The target was a DUF2922 domain-containing protein from Staphylococcus.

Target sequence: MNTKTLEITFENTLQKPVKLQLPKLATSITRELVEIQADKIVKLNILNVNGTPISKVTSAQVIDRNITVLF

Starting antibody Fv, numbered sequentially along each chain: VH: EVQLVESGGGLVQPGGSLRLSCAASGFTFGFSDMHWVRQAPGKGLEWVAYIFIFFRIKSYADSVKGRFTISADTSKNTAYLQMNSLRAEDTAVYYCARDDDEIESDSFFYLAYWGQGTLVTVSS VL: DIQMTQSPSSLSASVGDRVTITCRASQSIGDNLAWYQQKPGKAPKLLIYSGSYRASGVPSRFSGSRSGTDFTLTISSLQPEDFATYYCQQSNYNNTWTFGQGTKVEIK

Predicted complex (target, then binder):
């Protein structure tokens, strides 16, 4: 079962973070590929919440959560 | 090399439904975006729909909003256009198309690659 | 909602002529405009992106320019293979992609 989530952090024009998560990441990804796709999100300007547009990508990470049940 | 092949066109009655397919190869499908563009016989180009597959972001022209659904199946490298409540004015050749996002960011969202088109005829 | 008004709707020209086609956006779109060429029975071909950049393999006789919301495609010396229909397209105004009506360039 794929439990990986890609999280990309953007900065809006007021320098506040905006996060986008893609759950159930099915494939290995590279930094270059994520940077290109994040730049498309910035240019698409779809994350313009409350009239404050996204200005740049600041970071990206893959979150891989594993749960070990102790009891 | 990038290839896009549309299929699923045909004759359908008004009020009917049809699903178009765009089989894709030559690029990493799951990390791309795709457009549908149509052209009525003897008429100009009309943008129909957009999908950013990686982030599951979609956009539609007002003329088709609520009737058409764009989607993608990454296991089949195929984008789809589900067309419901079809009207005579939906008669057109339907193209799928994408940008060339491997060159530079200034080329994002400019349709460098096109399929051959598939004809949809909506007629009684 | 954005409209792209293209003119003229058609023109006749001879090989070697300078051809100018215009496209006006109803809203400010910066340089976010493309030009496409379409020959009968074929899919469109990207010529110009971002207002002025030539796509790969496009001859230098094709150029694009902008003044405000007015965009111009110029063919400096028309060739036999240039007889086609030309479309402008605005790129990503409120997540839409709107084409102009087209300009048919015919042989005189």

All structures and binding outcomes described here were computed rather than measured.

## Design 1

The first edits were heavy-chain F52L and I57Y with light-chain N94P. In CDR-H2, F52 lay against target Q37, K40 and I41, and I57 against target I46, while N94 had no stable partner. Predicted binding was essentially unchanged, so the starting design remained the running best. L52 moved to target L44, Y57 kept I46 and P94 stayed unengaged, suggesting that the nonpolar contacts were rearranged without net benefit.

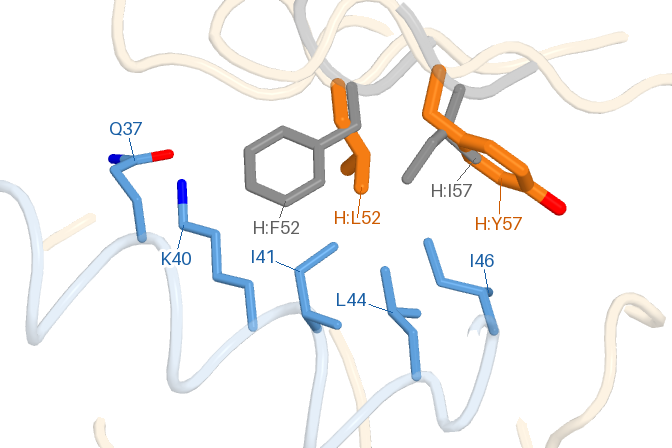
Heavy-chain F52L and I57Y near target Q37, K40, I41, L44 and I46, with old side chains gray, new ones orange and target residues blue. The close-ups each come from a single predicted structure, whose polar contacts are dashed; the text follows the consensus of the predictions, so the two can differ.

## Design 2

Heavy-chain S105D was paired with light-chain N92Y. S105 in CDR-H3 made a backbone hydrogen bond to target K43; N92 in CDR-L3 touched target L44 and hydrogen-bonded to the K43 and L44 backbone. The result was a predicted loss. The complex could not be modelled reliably, so the cause was uncertain, though tyrosine may have been too bulky to replace asparagine so near the target backbone.

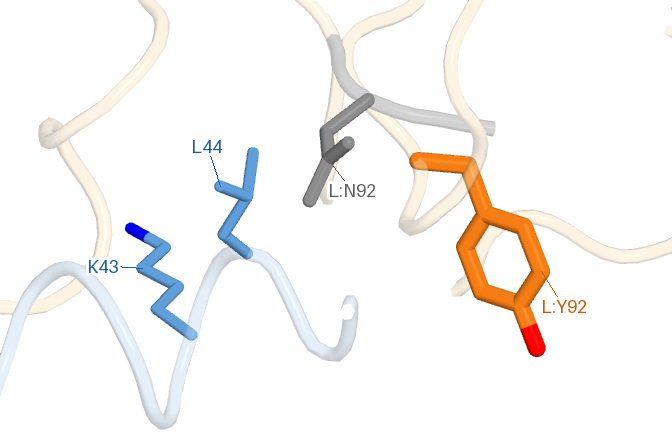
Light-chain N92Y beside target K43 and L44, with the variant laid onto the earlier pose.

## Design 3

Heavy-chain D99Y and D101E replaced CDR-H3 aspartates that each formed a salt bridge with target K40. A predicted loss followed. Y99 touched and hydrogen-bonded to the lysine, but E101 found no lasting partner despite keeping its charge, and the salt bridge from heavy-chain D33 also disappeared. K40 seemed to need carboxylates at the right reach.

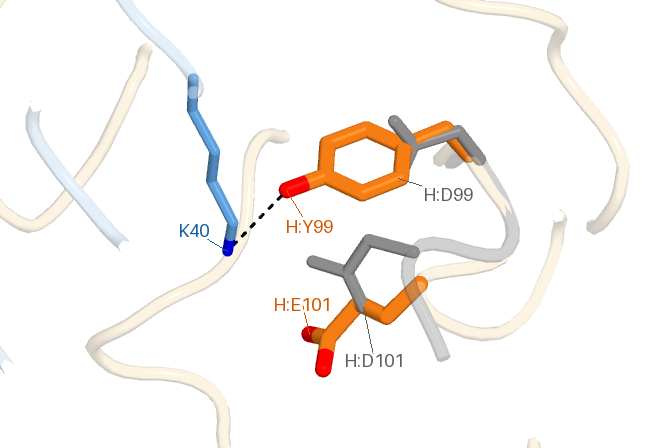
Heavy-chain D99Y and D101E around target K40, with the old binder laid onto the new pose.

## Design 4

This design combined heavy-chain Y50R, F54Y and F108L. On the target, Y50 touched L44, F54 met L6, L22 and Q37, and F108 lay along helical I36, D39, K40 and K43. Together the edits gave a predicted loss. R50 kept L44, Y54 traded L6 for L33, and L108 shifted to K40, K43 and L44. Heavy-chain D33 lost its salt bridge, possibly because the new arginine competed with target K40 for it.

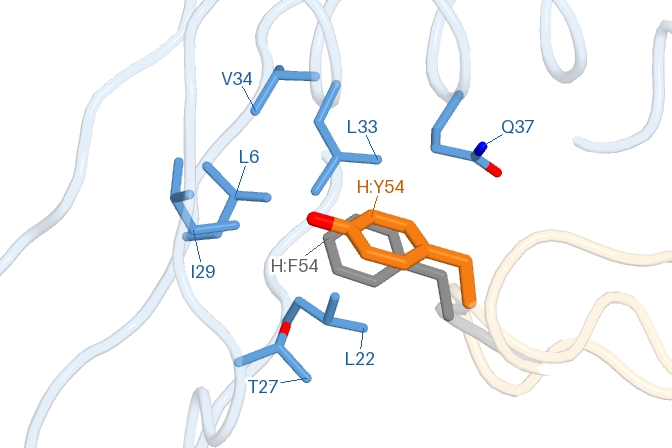
Heavy-chain F54Y among target L6, L22, L33 and Q37.

## Design 5

Next came heavy-chain I53L, F55I and F108Q. I53 had no regular target contact, F55 reached target I8, L20, Q37 and I41, and F108 covered the helix from target I36 to K43. This was a predicted gain, and all three edits entered the running best.

L53 stayed uninvolved. I55 settled against target L22, I41 and I46, while neighboring heavy-chain F54 added target I8 and I41. Q108 still touched K40 and now hydrogen-bonded to K43 and the I36 backbone. An amide plausibly suited that charged helix face better than a ring, and the smaller I55 may have made room for F54, but neither edit was tested alone.

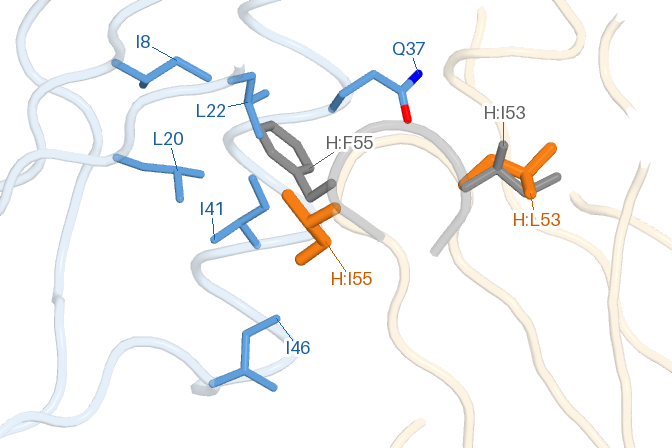
Heavy-chain F55I and I53L, with target I8, L20, L22, Q37, I41 and I46.

## Design 6

Heavy-chain D99S and D106S removed negative charges from CDR-H3. D99 was salt-bridged to target K40, whereas D106 only brushed target K43. The predicted loss was large. No dependable pose emerged, leaving the new contacts unknown. Losing the K40 salt bridge was the likelier cause, consistent with design 3, although reduced attraction to K43 could have contributed.

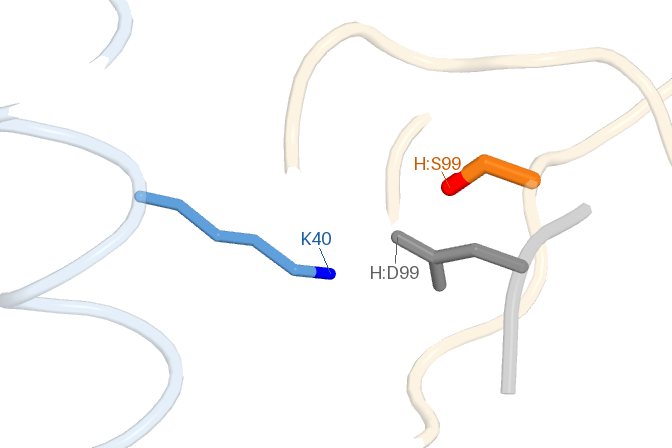
Heavy-chain D99S next to target K40.

## Design 7

The edits here were heavy-chain F54Y, I57V and D101S. F54 now sat among target L6, I8, L22, Q37 and I41, I57 touched target I46, and D101 bonded to target Q37 and K40. They produced a predicted loss. Y54 retained only L22, V57 kept I46, and S101 offered K40 a hydrogen bond in place of a salt bridge. Both the missing charge and a hydroxyl in a largely nonpolar site could have mattered.

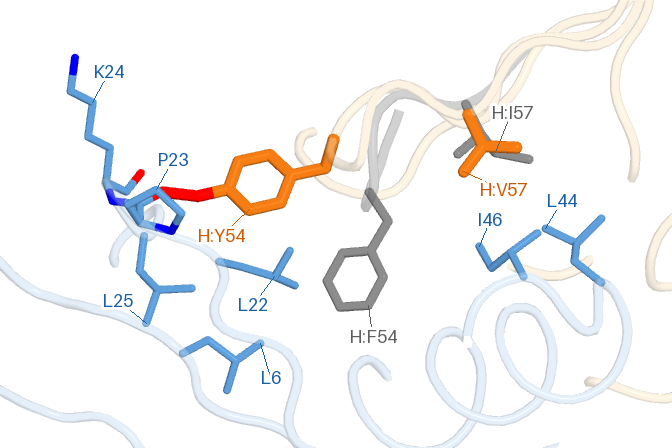
Heavy-chain F54Y and I57V, with target L6, L22, L44 and I46.

## Design 8

Heavy-chain Y50Q was tried with heavy-chain S105G. Y50 rested against target L44, and S105 held its backbone hydrogen bond to target K43. A large predicted loss resulted. Q50 no longer held L44, G105 only grazed K43, and heavy-chain Q108 lost its bond to the target I36 backbone. Glutamine probably left L44 less covered, while glycine may have loosened CDR-H3.

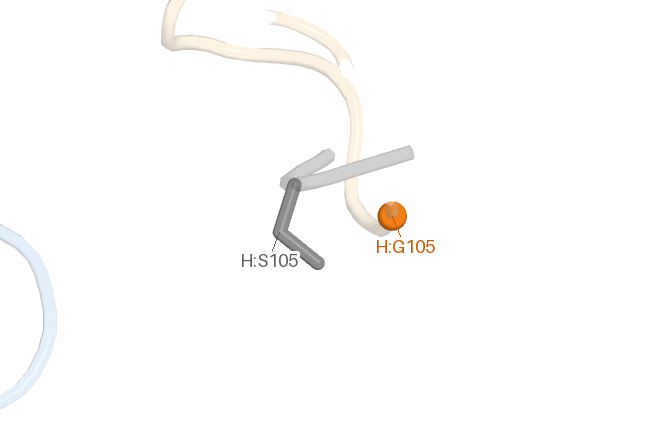
Heavy-chain S105G, with the old binder laid onto the new pose and no target residue close enough to draw.

## Design 9

Heavy-chain F52Q and D101T changed two neighbors of target K40. F52 contacted target Q37, K40 and L44; D101 had the K40 salt bridge and a hydrogen bond to Q37. The design suffered a large predicted loss. The pose shifted, with Q52 hydrogen-bonding to Q37 and T101 merely touching K40. The new hydrogen bond apparently could not repay the loss of both nonpolar surface and charge.

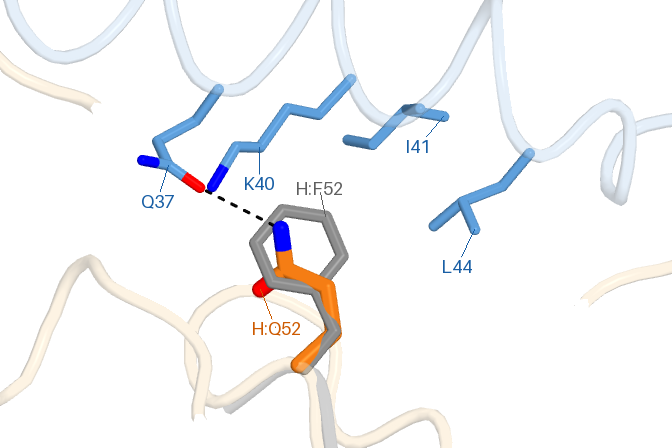
Heavy-chain F52Q near target Q37, K40, I41 and L44.

## Design 10

This design carried heavy-chain F52L and I57F. F52 spanned target Q37, K40 and L44, while I57 reached only target I46. The pair brought a predicted gain and became part of the running best. L52 made only light contact with Q37, K40, I41 and L44, but F57 covered both L44 and I46. Broader coverage of those hydrophobic residues may have been the benefit. Design 1 had paired L52 with tyrosine to no advantage, though in a different background.

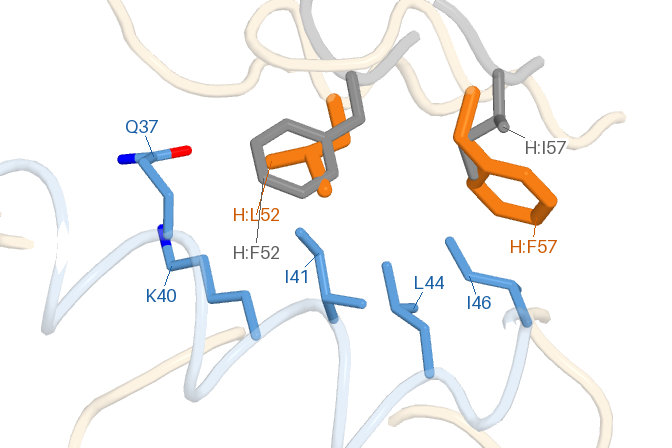
Heavy-chain F52L and I57F, with target Q37, K40, I41, L44 and I46.

## Design 11

Heavy-chain T28I accompanied heavy-chain F57Y. T28 in CDR-H1 had no persistent target contact, and F57 lay across target L44 and I46. There was no clear predicted change, and neither edit was kept. I28 reached target L33, while Y57 held only I46, as in design 1. A benefit at one site might have offset a cost at the other.

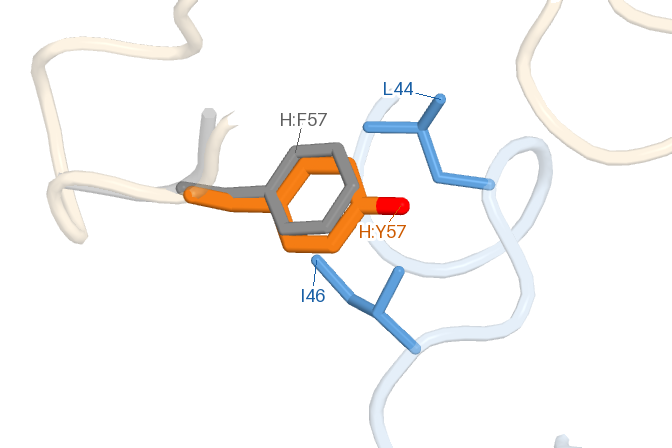
Heavy-chain F57Y beside target L44 and I46.

## Design 12

Heavy-chain F54Y was combined with light-chain N95K. F54 occupied the site around target L6, I8, L22, Q37 and I41, and N95 hydrogen-bonded to the target L44 backbone. This led to a large predicted loss. Y54 gained a bond to the Q37 backbone but left L6 and I8, and heavy-chain I55 slipped off target L22 and I41. K95 touched target I46 without preserving the backbone bond. Either the disturbed nonpolar site or that missing bond could have been responsible.

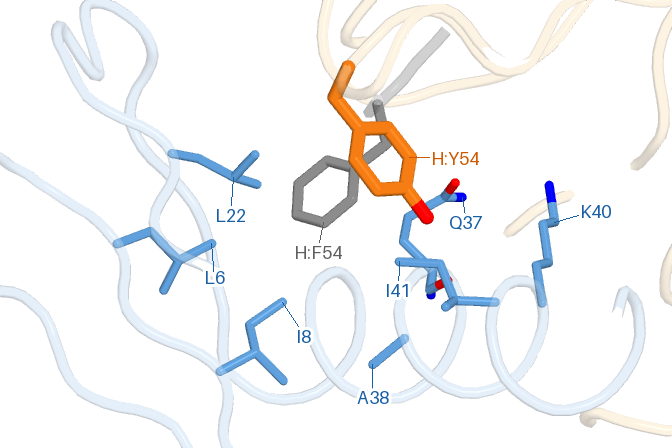
Heavy-chain F54Y among target L6, I8, L22, Q37 and I41.

## Design 13

Heavy-chain S32A and D106E altered residues that only skimmed target Q37 and K43, respectively. Predicted binding held level, and the running best stayed. A32 remained marginally in touch with Q37, and E106 had no consistent partner. Conservative edits at such peripheral positions probably had little to disturb.

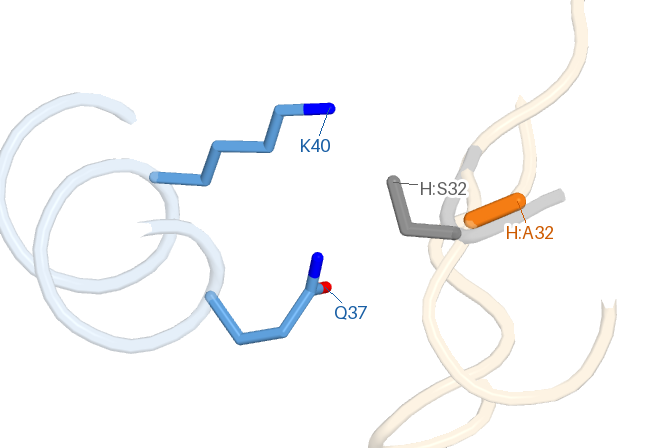
Heavy-chain S32A near target Q37 and K40.

## Design 14

The next set was heavy-chain F29L, F54A and I103K. F29 had no steady partner, F54 filled its site between target L6, I8, L22, Q37 and I41, and I103 grazed target I36. The outcome was a predicted loss. A54 scarcely reached L22, and neither L29 nor K103 engaged the target. Alanine likely left the site underfilled, and an added positive charge near the target's lysines may also have hurt.

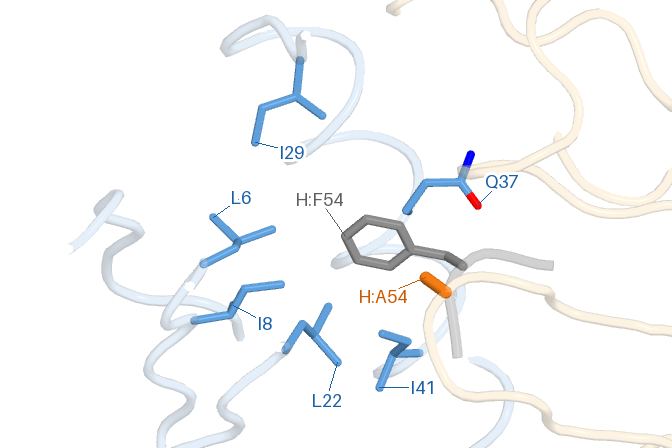
Heavy-chain F54A, with target L6, I8, L22, Q37 and I41.

## Design 15

Heavy-chain F109N and light-chain W97T swapped aromatics for small polar residues. F109 lay against target K40, K43 and L44, and W97 also met L44. The predictions showed a large loss. Neither replacement maintained contact, and the hydrogen bonds from heavy-chain Q108 and light-chain N92 to target K43 vanished. The rings seemed both to bury L44 and to support the surrounding polar contacts.

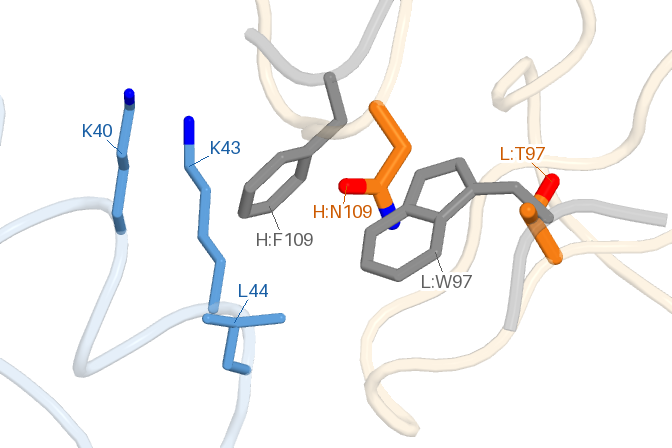
Heavy-chain F109N and light-chain W97T by target K40, K43 and L44.

## Design 16

Heavy-chain F54Y appeared with heavy-chain Q108H. F54 touched target L6, I8, L22, Q37 and I41; Q108 touched target K40 and hydrogen-bonded to K43 and the I36 backbone. Here the edits gave a large predicted loss. Y54 again missed L6 and I8. H108 lay along the helix much as the original phenylalanine had, bonding to target D39 but giving up glutamine's hydrogen bonds. Every design containing Y54 had fared worse, which cast suspicion on its hydroxyl, though it always came with other edits.

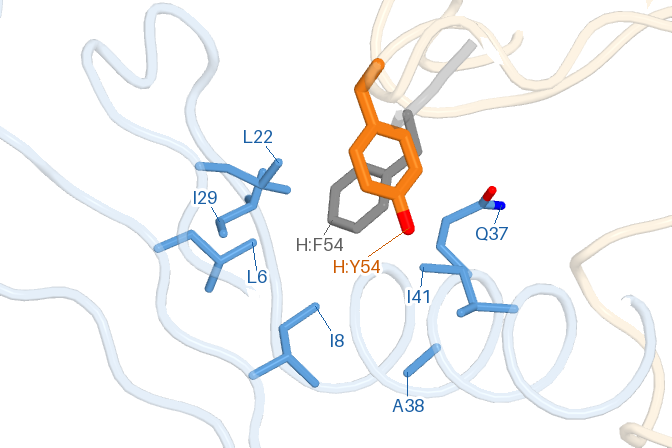
Heavy-chain F54Y with target L6, I8, L22, Q37 and I41 around it.

## Design 17

Heavy-chain S32T was paired with the reversion L52F. S32 lightly touched target Q37, and heavy-chain L52 skimmed target Q37, K40, I41 and L44. The result was a predicted tie, so the running best was retained. Both new side chains made fuller contact with those same partners, to no evident benefit. Position 52 appeared to accept either hydrophobic residue, hinting that F57 mattered more in design 10.

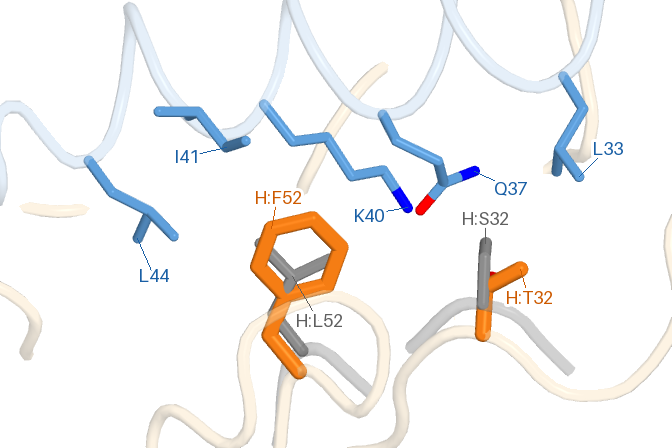
Heavy-chain L52F and S32T, with target L33, Q37, K40, I41 and L44.

## Design 18

Heavy-chain T28I was combined with heavy-chain F54L. T28 had no lasting partner, while F54 contacted target L6, I8, L22, Q37 and I41. A predicted gain made this the running best, with both edits kept.

I28 reached target L33 again. L54 retained only L22 and Q37, but heavy-chain F31 extended to target L6 and L25, and heavy-chain L52 settled against target K40. Leucine may have allowed its neighbors to fit better while staying nonpolar, unlike tyrosine, and filling more space than alanine. The contacts alone did not settle which edit helped.

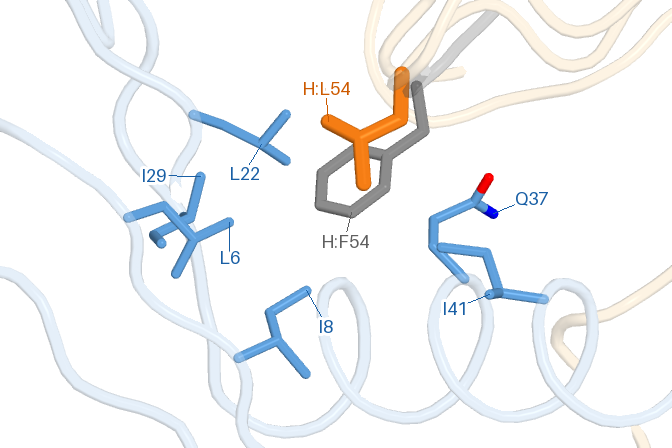
Heavy-chain F54L near target L6, I8, L22, I29, Q37 and I41.

## The best design

Design 18 was the best overall, with a confidently modelled interface and a large predicted gain over the start. It carried heavy-chain T28I, F52L, I53L, F54L, F55I, I57F and F108Q, and an unchanged light chain.

Final sequence: VH: EVQLVESGGGLVQPGGSLRLSCAASGFIFGFSDMHWVRQAPGKGLEWVAYILLLIRFKSYADSVKGRFTISADTSKNTAYLQMNSLRAEDTAVYYCARDDDEIESDSQFYLAYWGQGTLVTVSS VL: DIQMTQSPSSLSASVGDRVTITCRASQSIGDNLAWYQQKPGKAPKLLIYSGSYRASGVPSRFSGSRSGTDFTLTISSLQPEDFATYYCQQSNYNNTWTFGQGTKVEIK

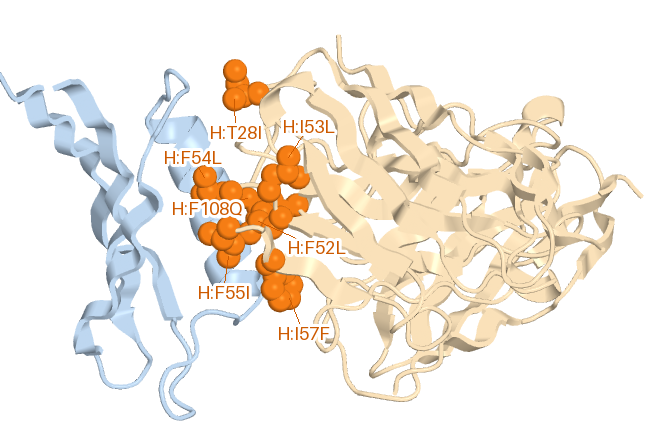
The final complex, with the target pale blue, the binder pale orange and side chains that differ from the start as orange spheres.

## What this target wanted

Since edits always came in groups, these preferences were inferences. The predictions favored surrounding target K40 with heavy-chain D33, D99 and D101; every design that replaced D99 or D101 lost ground. Along the same helix they favored polar partners for target K43 and the nearby backbone, supplied by heavy-chain S105 and Q108 and light-chain N92 and N95.

For target L44 and I46, they favored aromatic cover from heavy-chain Y50, F57 and F109 and light-chain W97, with leucine or phenylalanine at heavy-chain 52. Around target L22 and I41, medium-sized aliphatic residues did best, namely heavy-chain L54 and I55. Heavy-chain F31 and I28 extended the nonpolar contact to target L33.

The predictions argued against tyrosine or alanine at heavy-chain 54, polar replacements for the residues covering target L44, and removing negative charge or adding positive charge near target K40 and K43.